# Designing a minibinder against a DUF4258 protein

An exposed β-strand poses a chemical problem. Its backbone can already hydrogen-bond with water, so a binder must replace those bonds while fitting the oily and charged side chains nearby. Such a site is found on this target, a DUF4258 domain-containing protein from Micromonosporaceae.

Target sequence: MSPLSVMEVLHAHGVVRRHIGSAMQVAGQDRKGDWLVVALIEDSDDVYTVASARYLDDEEIEAIARIKGD

Starting binder, 86 residues: LNFRLFLVLIPKPKPDDDEAERDRAFFEIVRERYERLSPEQRERRRRVLREIAEVSEEEALELARELIRDLGLPEDEIEVYVMRPQ

Every structure here is modelled, and every effect comes from a computed assessment of the interface, not a measurement. Each round alters the template, meaning the best design so far. Target residues are labelled as such; all others are the binder's.

## The helices and the neighbouring strand

Round 1. What happens with Asn2 to His and Tyr34 to Val? Asn2, in the opening loop, grazes target Asp46 and Tyr48. Tyr34, in the first helix, lies against target Ile41 and hydrogen-bonds to target Asp43.

Prediction: Binding is stronger, and both changes enter the template. His2 brushes target Asp46, while Val34 only just reaches target Ile41 and Asp43. The tyrosine's hydrogen bond appears dispensable, though neither change can be credited alone.

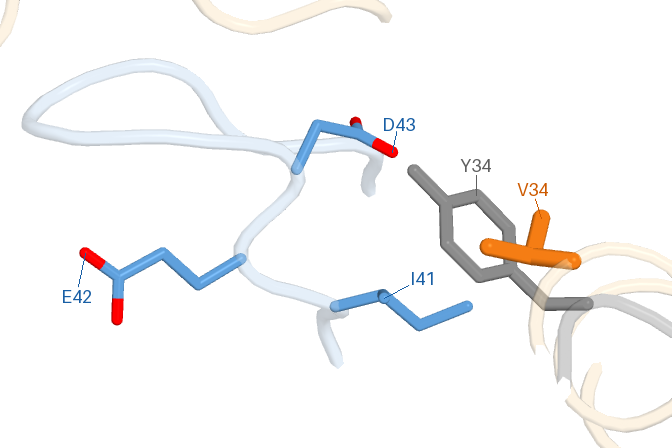
Tyr34 to Val beside target Ile41, Glu42 and Asp43, with the old side chain gray, the new one orange and target residues blue. The close-ups each come from a single predicted structure, whose polar contacts are dashed; the discussion ignores those that don't recur across predictions.

Round 2. How do Val8 to Phe and Leu49 to Trp fare? Val8, on the first strand, touches target Val50. Leu49, in the second helix, rests on target Asp43 and Val47.

Prediction: The pair weakens binding and is dropped. Phe8 additionally reaches target Val6 and Met7, and Trp49 hydrogen-bonds to target Asp43, but Arg45 loses its bond to target Thr49. The larger rings may disturb the surrounding fit.

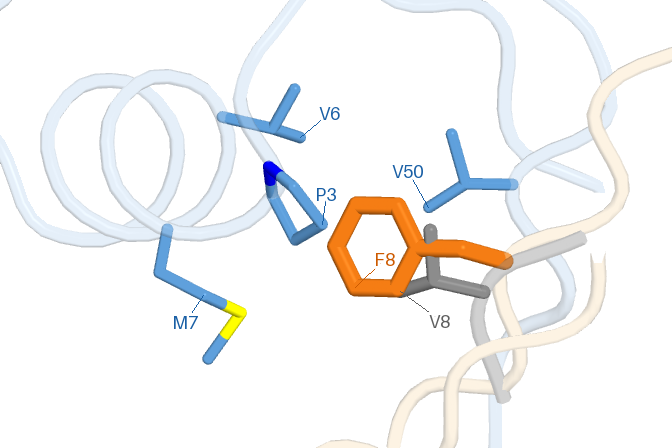
Val8 to Phe among target Pro3, Val6, Met7 and Val50.

Round 3. What does Val30 to Thr do? This first-helix valine sits against target Ala51.

Prediction: Binding is weaker, so valine stays. Thr30 touches target Ile41 as well as Ala51. The two side chains have similar shapes, so the likely cost is placing a hydroxyl in a nonpolar patch.

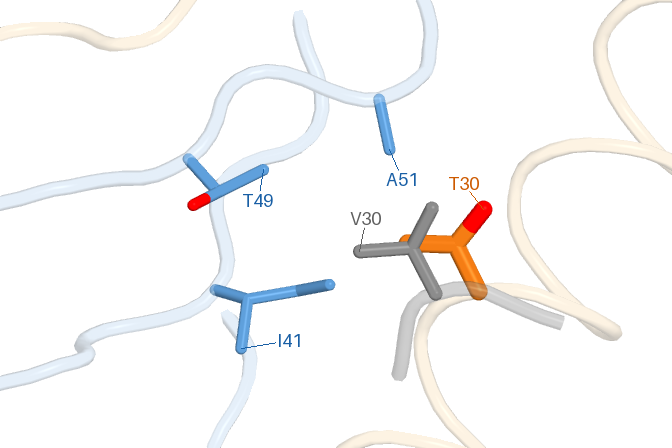
Val30 to Thr near target Ile41, Thr49 and Ala51.

Round 4. What follows from Val34 to Phe, where valine skims target Ile41 and Asp43?

Prediction: Binding is about the same, and the template keeps Val34. Phe34 settles against target Ile41, Asp43 and Thr49, while Glu35 loses a hydrogen bond to target Ser22. A ring seems to fit here, with gains and losses perhaps cancelling.

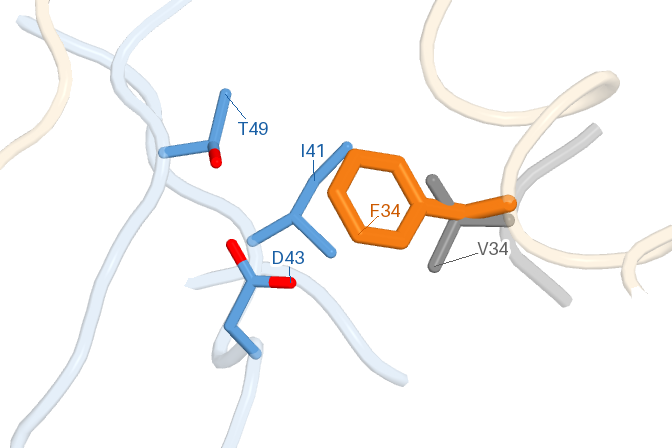
Val34 to Phe beside target Ile41, Asp43 and Thr49.

Round 5. What if Val30 to Thr comes with Leu49 to Tyr? Valine meets target Ala51, and leucine meets target Asp43 and Val47.

Prediction: Weaker binding results, and neither is kept. Tyr49 hydrogen-bonds to target Asp43, but Phe27 loses its packing against target Ala51 and Ser52. Thr30 is unfavorable alone, so the tyrosine's share is uncertain.

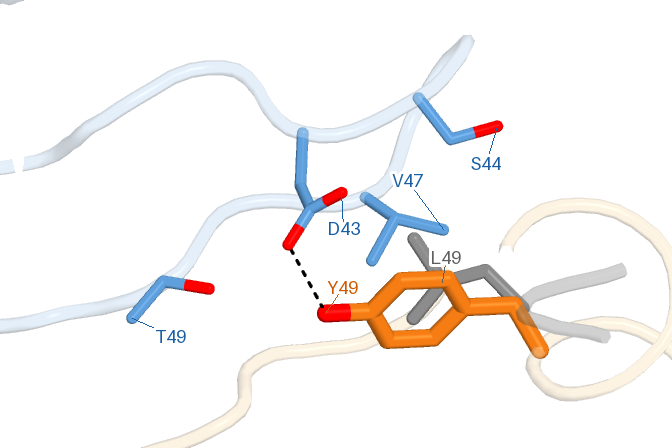
Leu49 to Tyr near target Asp43, Ser44, Val47 and Thr49.

## The paired strands

Round 6. Does Leu5 to Ile matter? Leu5, on the first strand, pairs its backbone with target Asp46 and Tyr48 and leans on target Val47.

Prediction: Binding weakens, and Leu5 remains. Isoleucine makes the same contacts, so these do not explain the result.

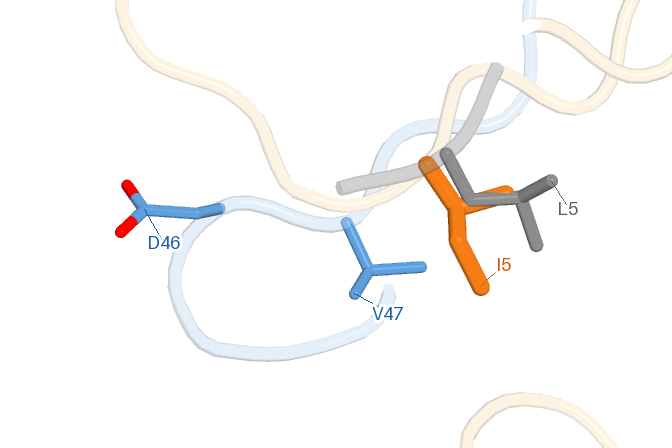
Leu5 to Ile beside target Asp46 and Val47.

Round 7. What is the effect of Leu7 to Pro? This strand residue forms backbone hydrogen bonds with target Tyr48 and Val50.

Prediction: The variant binds more weakly and is set aside. Pro7 touches target Thr49 and keeps the bond to target Val50, but loses the one to target Tyr48. Leu5 also unpairs from target Asp46. Proline lacks a backbone NH, which probably frays the pairing.

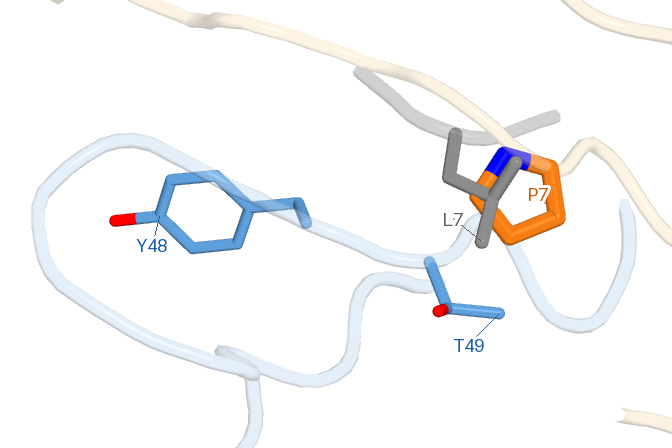
Leu7 to Pro opposite target Tyr48 and Thr49.

Round 8. What about Phe6 to Ile with Leu7 to Trp? Phe6 lies against target Leu10 and Tyr48, while Leu7 pairs with target Tyr48 and Val50.

Prediction: Together they give weaker binding, leaving the template unchanged. Trp7 preserves the pairing and adds a hydrogen bond to target Thr49, while Ile6 trades target Tyr48 for Val50. Lost aromatic packing is one possible cause.

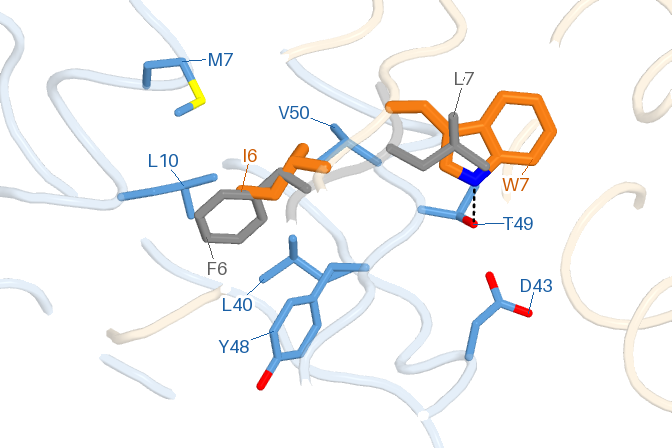
Phe6 to Ile and Leu7 to Trp, with target Leu10, Tyr48, Thr49 and Val50.

Round 9. How does the template respond to Leu7 to Ile and Glu32 to Arg? Leu7 bonds to the backbone of target Tyr48 and Val50; Glu32, in the first helix, has no lasting target contact.

Prediction: Binding is weaker, and both are discarded. Ile7 retains the backbone bonds and Arg32 finds no steady partner, so the contacts offer no clear cause.

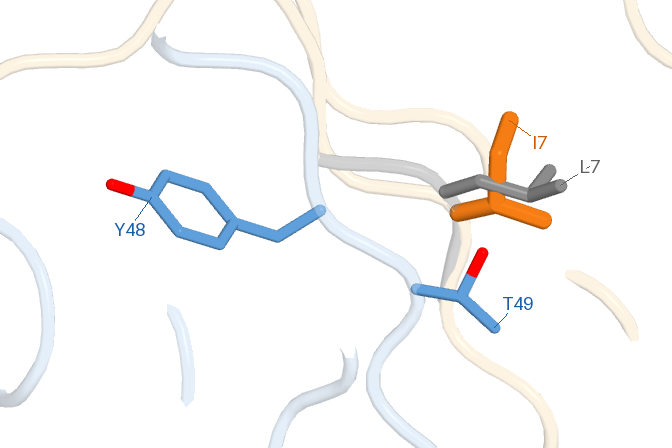
Leu7 to Ile opposite target Tyr48 and Thr49.

Round 10. What comes of combining Leu7 to Ile, Ile10 to Leu and Leu49 to Tyr? Leu7 pairs with target Tyr48 and Val50, Ile10 farther along the strand has no stable contact, and Leu49 covers target Asp43 and Val47.

Prediction: This combination weakens binding and is not adopted. Ile7 stays paired, and Leu10 grazes target Met1. Tyr49 bonds to target Asp43 while Arg45 loses its bond to target Thr49, echoing round 2. A ring at position 49 may crowd this polar cluster.

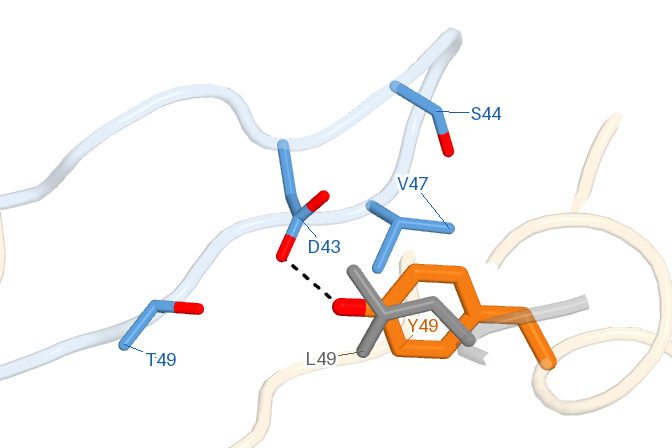
Leu49 to Tyr with target Asp43, Ser44, Val47 and Thr49.

## The strand's ends and the first helix

Round 11. What do Ile10 to Leu, Asp23 to Ala and Glu66 to Gln do together? Asp23, in the first helix, lightly touches target Ala51, Ser52 and Ala53. Neither Ile10 nor Glu66, in the third helix, holds a target contact.

Prediction: Binding strengthens, and all three join the template. Leu10 now rests on target Pro3, Ala23 keeps the light contacts, and Gln66 stays off the interface. Added nonpolar packing or removal of a partly covered charge could help, but the effects are not separated.

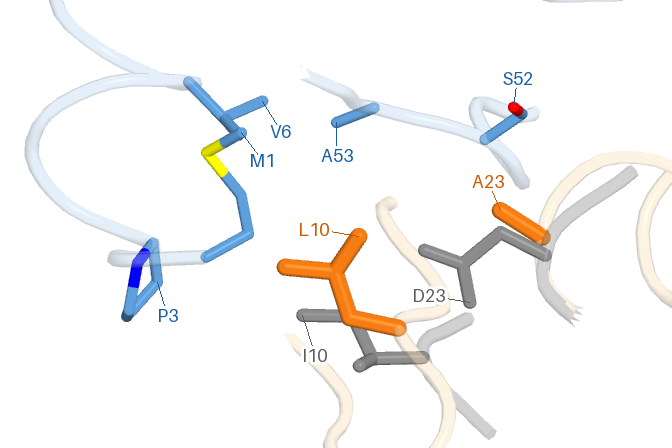
Asp23 to Ala and Ile10 to Leu, with target Met1, Pro3, Val6, Ser52 and Ala53.

Round 12. Where do His2 to Asn, Leu9 to Phe and Ile68 to Ala lead? His2 touches target Asp46. Leu9, on the strand, lies on target Thr49 and pairs with target Val50. Ile68, in the third helix, has no regular target partner.

Prediction: Binding comes out weaker, so none is retained. Asn2 makes only glancing contact, Phe9 keeps leucine's partners, and Leu10 shifts off target Pro3. That shift may matter, as may poorer packing within the binder around Ala68.

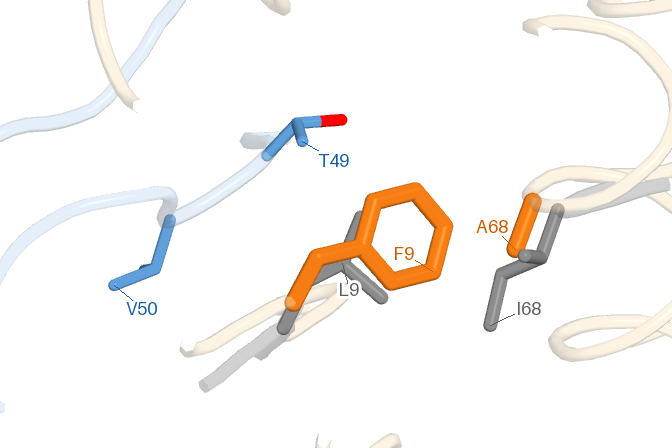
Leu9 to Phe and Ile68 to Ala, with target Thr49 and Val50.

Round 13. How do Leu9 to Val and Phe26 to Trp perform? Leu9's side chain meets target Thr49, and Phe26, in the first helix, meets target Ala51.

Prediction: They make binding weaker, and the template stands. Val9 stays paired but loses target Thr49, Trp26 still touches target Ala51, and Leu10 again leaves target Pro3. Valine may be too short, or tryptophan too bulky.

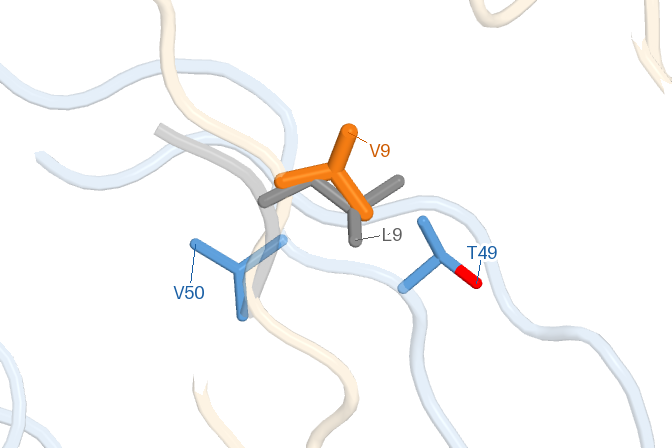
Leu9 to Val beside target Thr49 and Val50.

Round 14. What results from His2 to Arg, Leu5 to Tyr and Met83 to His? His2 touches target Asp46, and Leu5 pairs with target Asp46 and Tyr48. Met83, on the second strand, lies against target Met7, Leu10 and His11.

Prediction: Binding is weaker, and the changes are left out. Arg2 forms a salt bridge with target Asp46 and His83 hydrogen-bonds to target His11. However, Tyr5 lacks the backbone bond to target Asp46, and His83 misses target Leu10. The new polar links apparently cannot repay the lost pairing and packing.

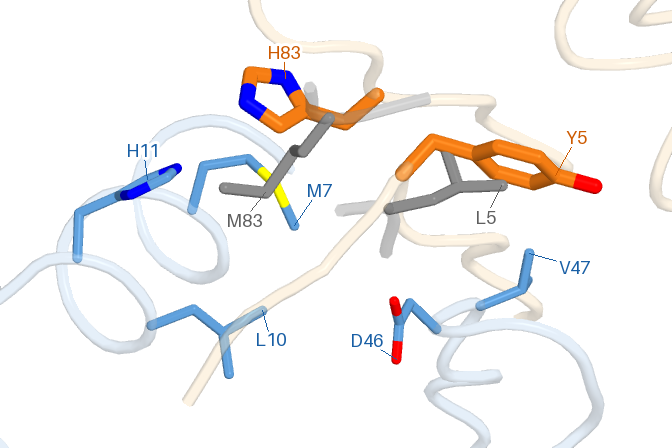
Leu5 to Tyr and Met83 to His, with target Met7, Leu10, His11, Asp46 and Val47.

Round 15. What does Glu32 to Arg do alone, at a helix position with no steady target contact?

Prediction: Binding is essentially unchanged, and Glu32 stays. Arginine does not engage the target either. Although the template has since changed, this points to Ile7 as the likely liability in round 9.

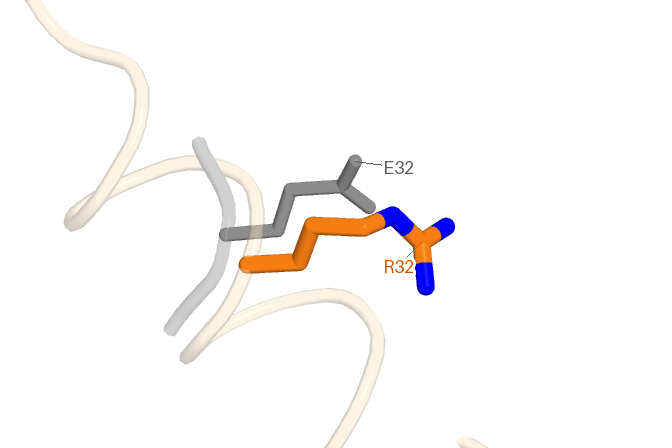
Glu32 to Arg, with no target residue near enough to show.

Round 16. What happens with Phe26 to Leu, where the ring rests on target Ala51?

Prediction: Binding becomes stronger, and Leu26 enters the template. It lies against target Ser52 instead, while the opening loop rearranges to put Leu1 on target Leu10 and His11. A smaller side chain may let the helix settle better, consistent with the tryptophan variant in round 13.

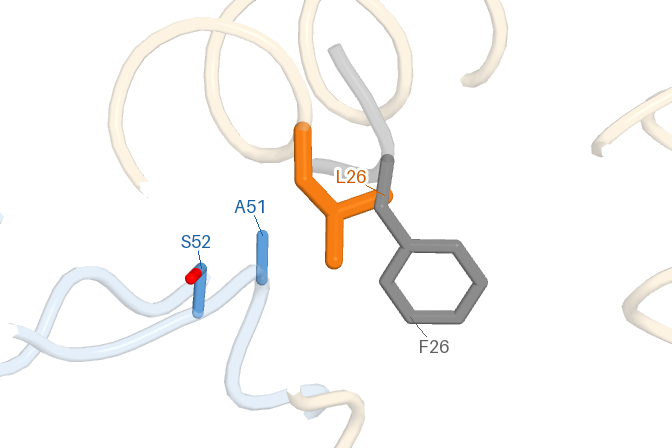
Phe26 to Leu beside target Ala51 and Ser52.

## The whole interface

The best design carries Asn2 to His, Ile10 to Leu, Asp23 to Ala, Phe26 to Leu, Tyr34 to Val and Glu66 to Gln. Its predicted binding is far stronger than the starting binder's, and its interface is modelled with confidence.

Final sequence: LHFRLFLVLLPKPKPDDDEAERARALFEIVRERVERLSPEQRERRRRVLREIAEVSEEEALELARQLIRDLGLPEDEIEVYVMRPQ

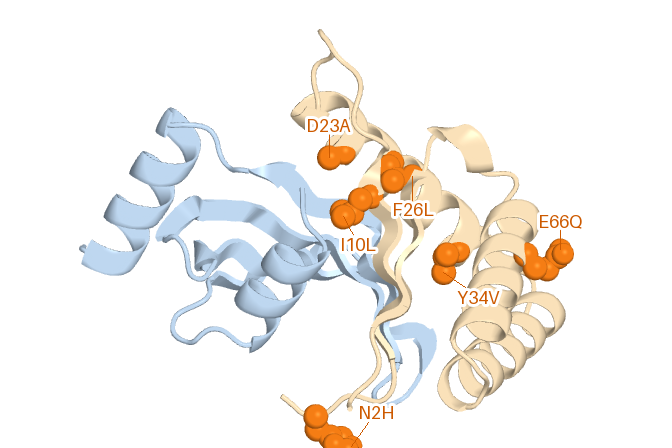
The final complex, with the target pale blue, the binder pale orange and side chains that differ from the start as orange spheres.

The predictions favor a binder strand that pairs with the target backbone from Asp46 to Ser52, using leucine at binder positions 5, 7 and 9. Between these, Phe6 and Val8 cover nonpolar target surface, including Tyr48 and Val50. Binder Leu10 and Tyr81 meet target Pro3, and Met83 meets target Met7.

Along the first helix, the favored design places modest nonpolar side chains at 23, 26 and 30 around Phe27, which covers target Ile20, Ala23, Ala39 and Ala51. Position 34 accepts valine or phenylalanine. Arg45 supplies a positive charge for target Asp43, with Leu49 alongside.

The predictions disfavor proline at 7, isoleucine at 5 and probably 7, and a hydroxyl at 30. Aromatic residues at 49 are also suspect, though tested only alongside other changes. Overall, they favor intact backbone pairing and well-sized nonpolar side chains over extra side-chain hydrogen bonds.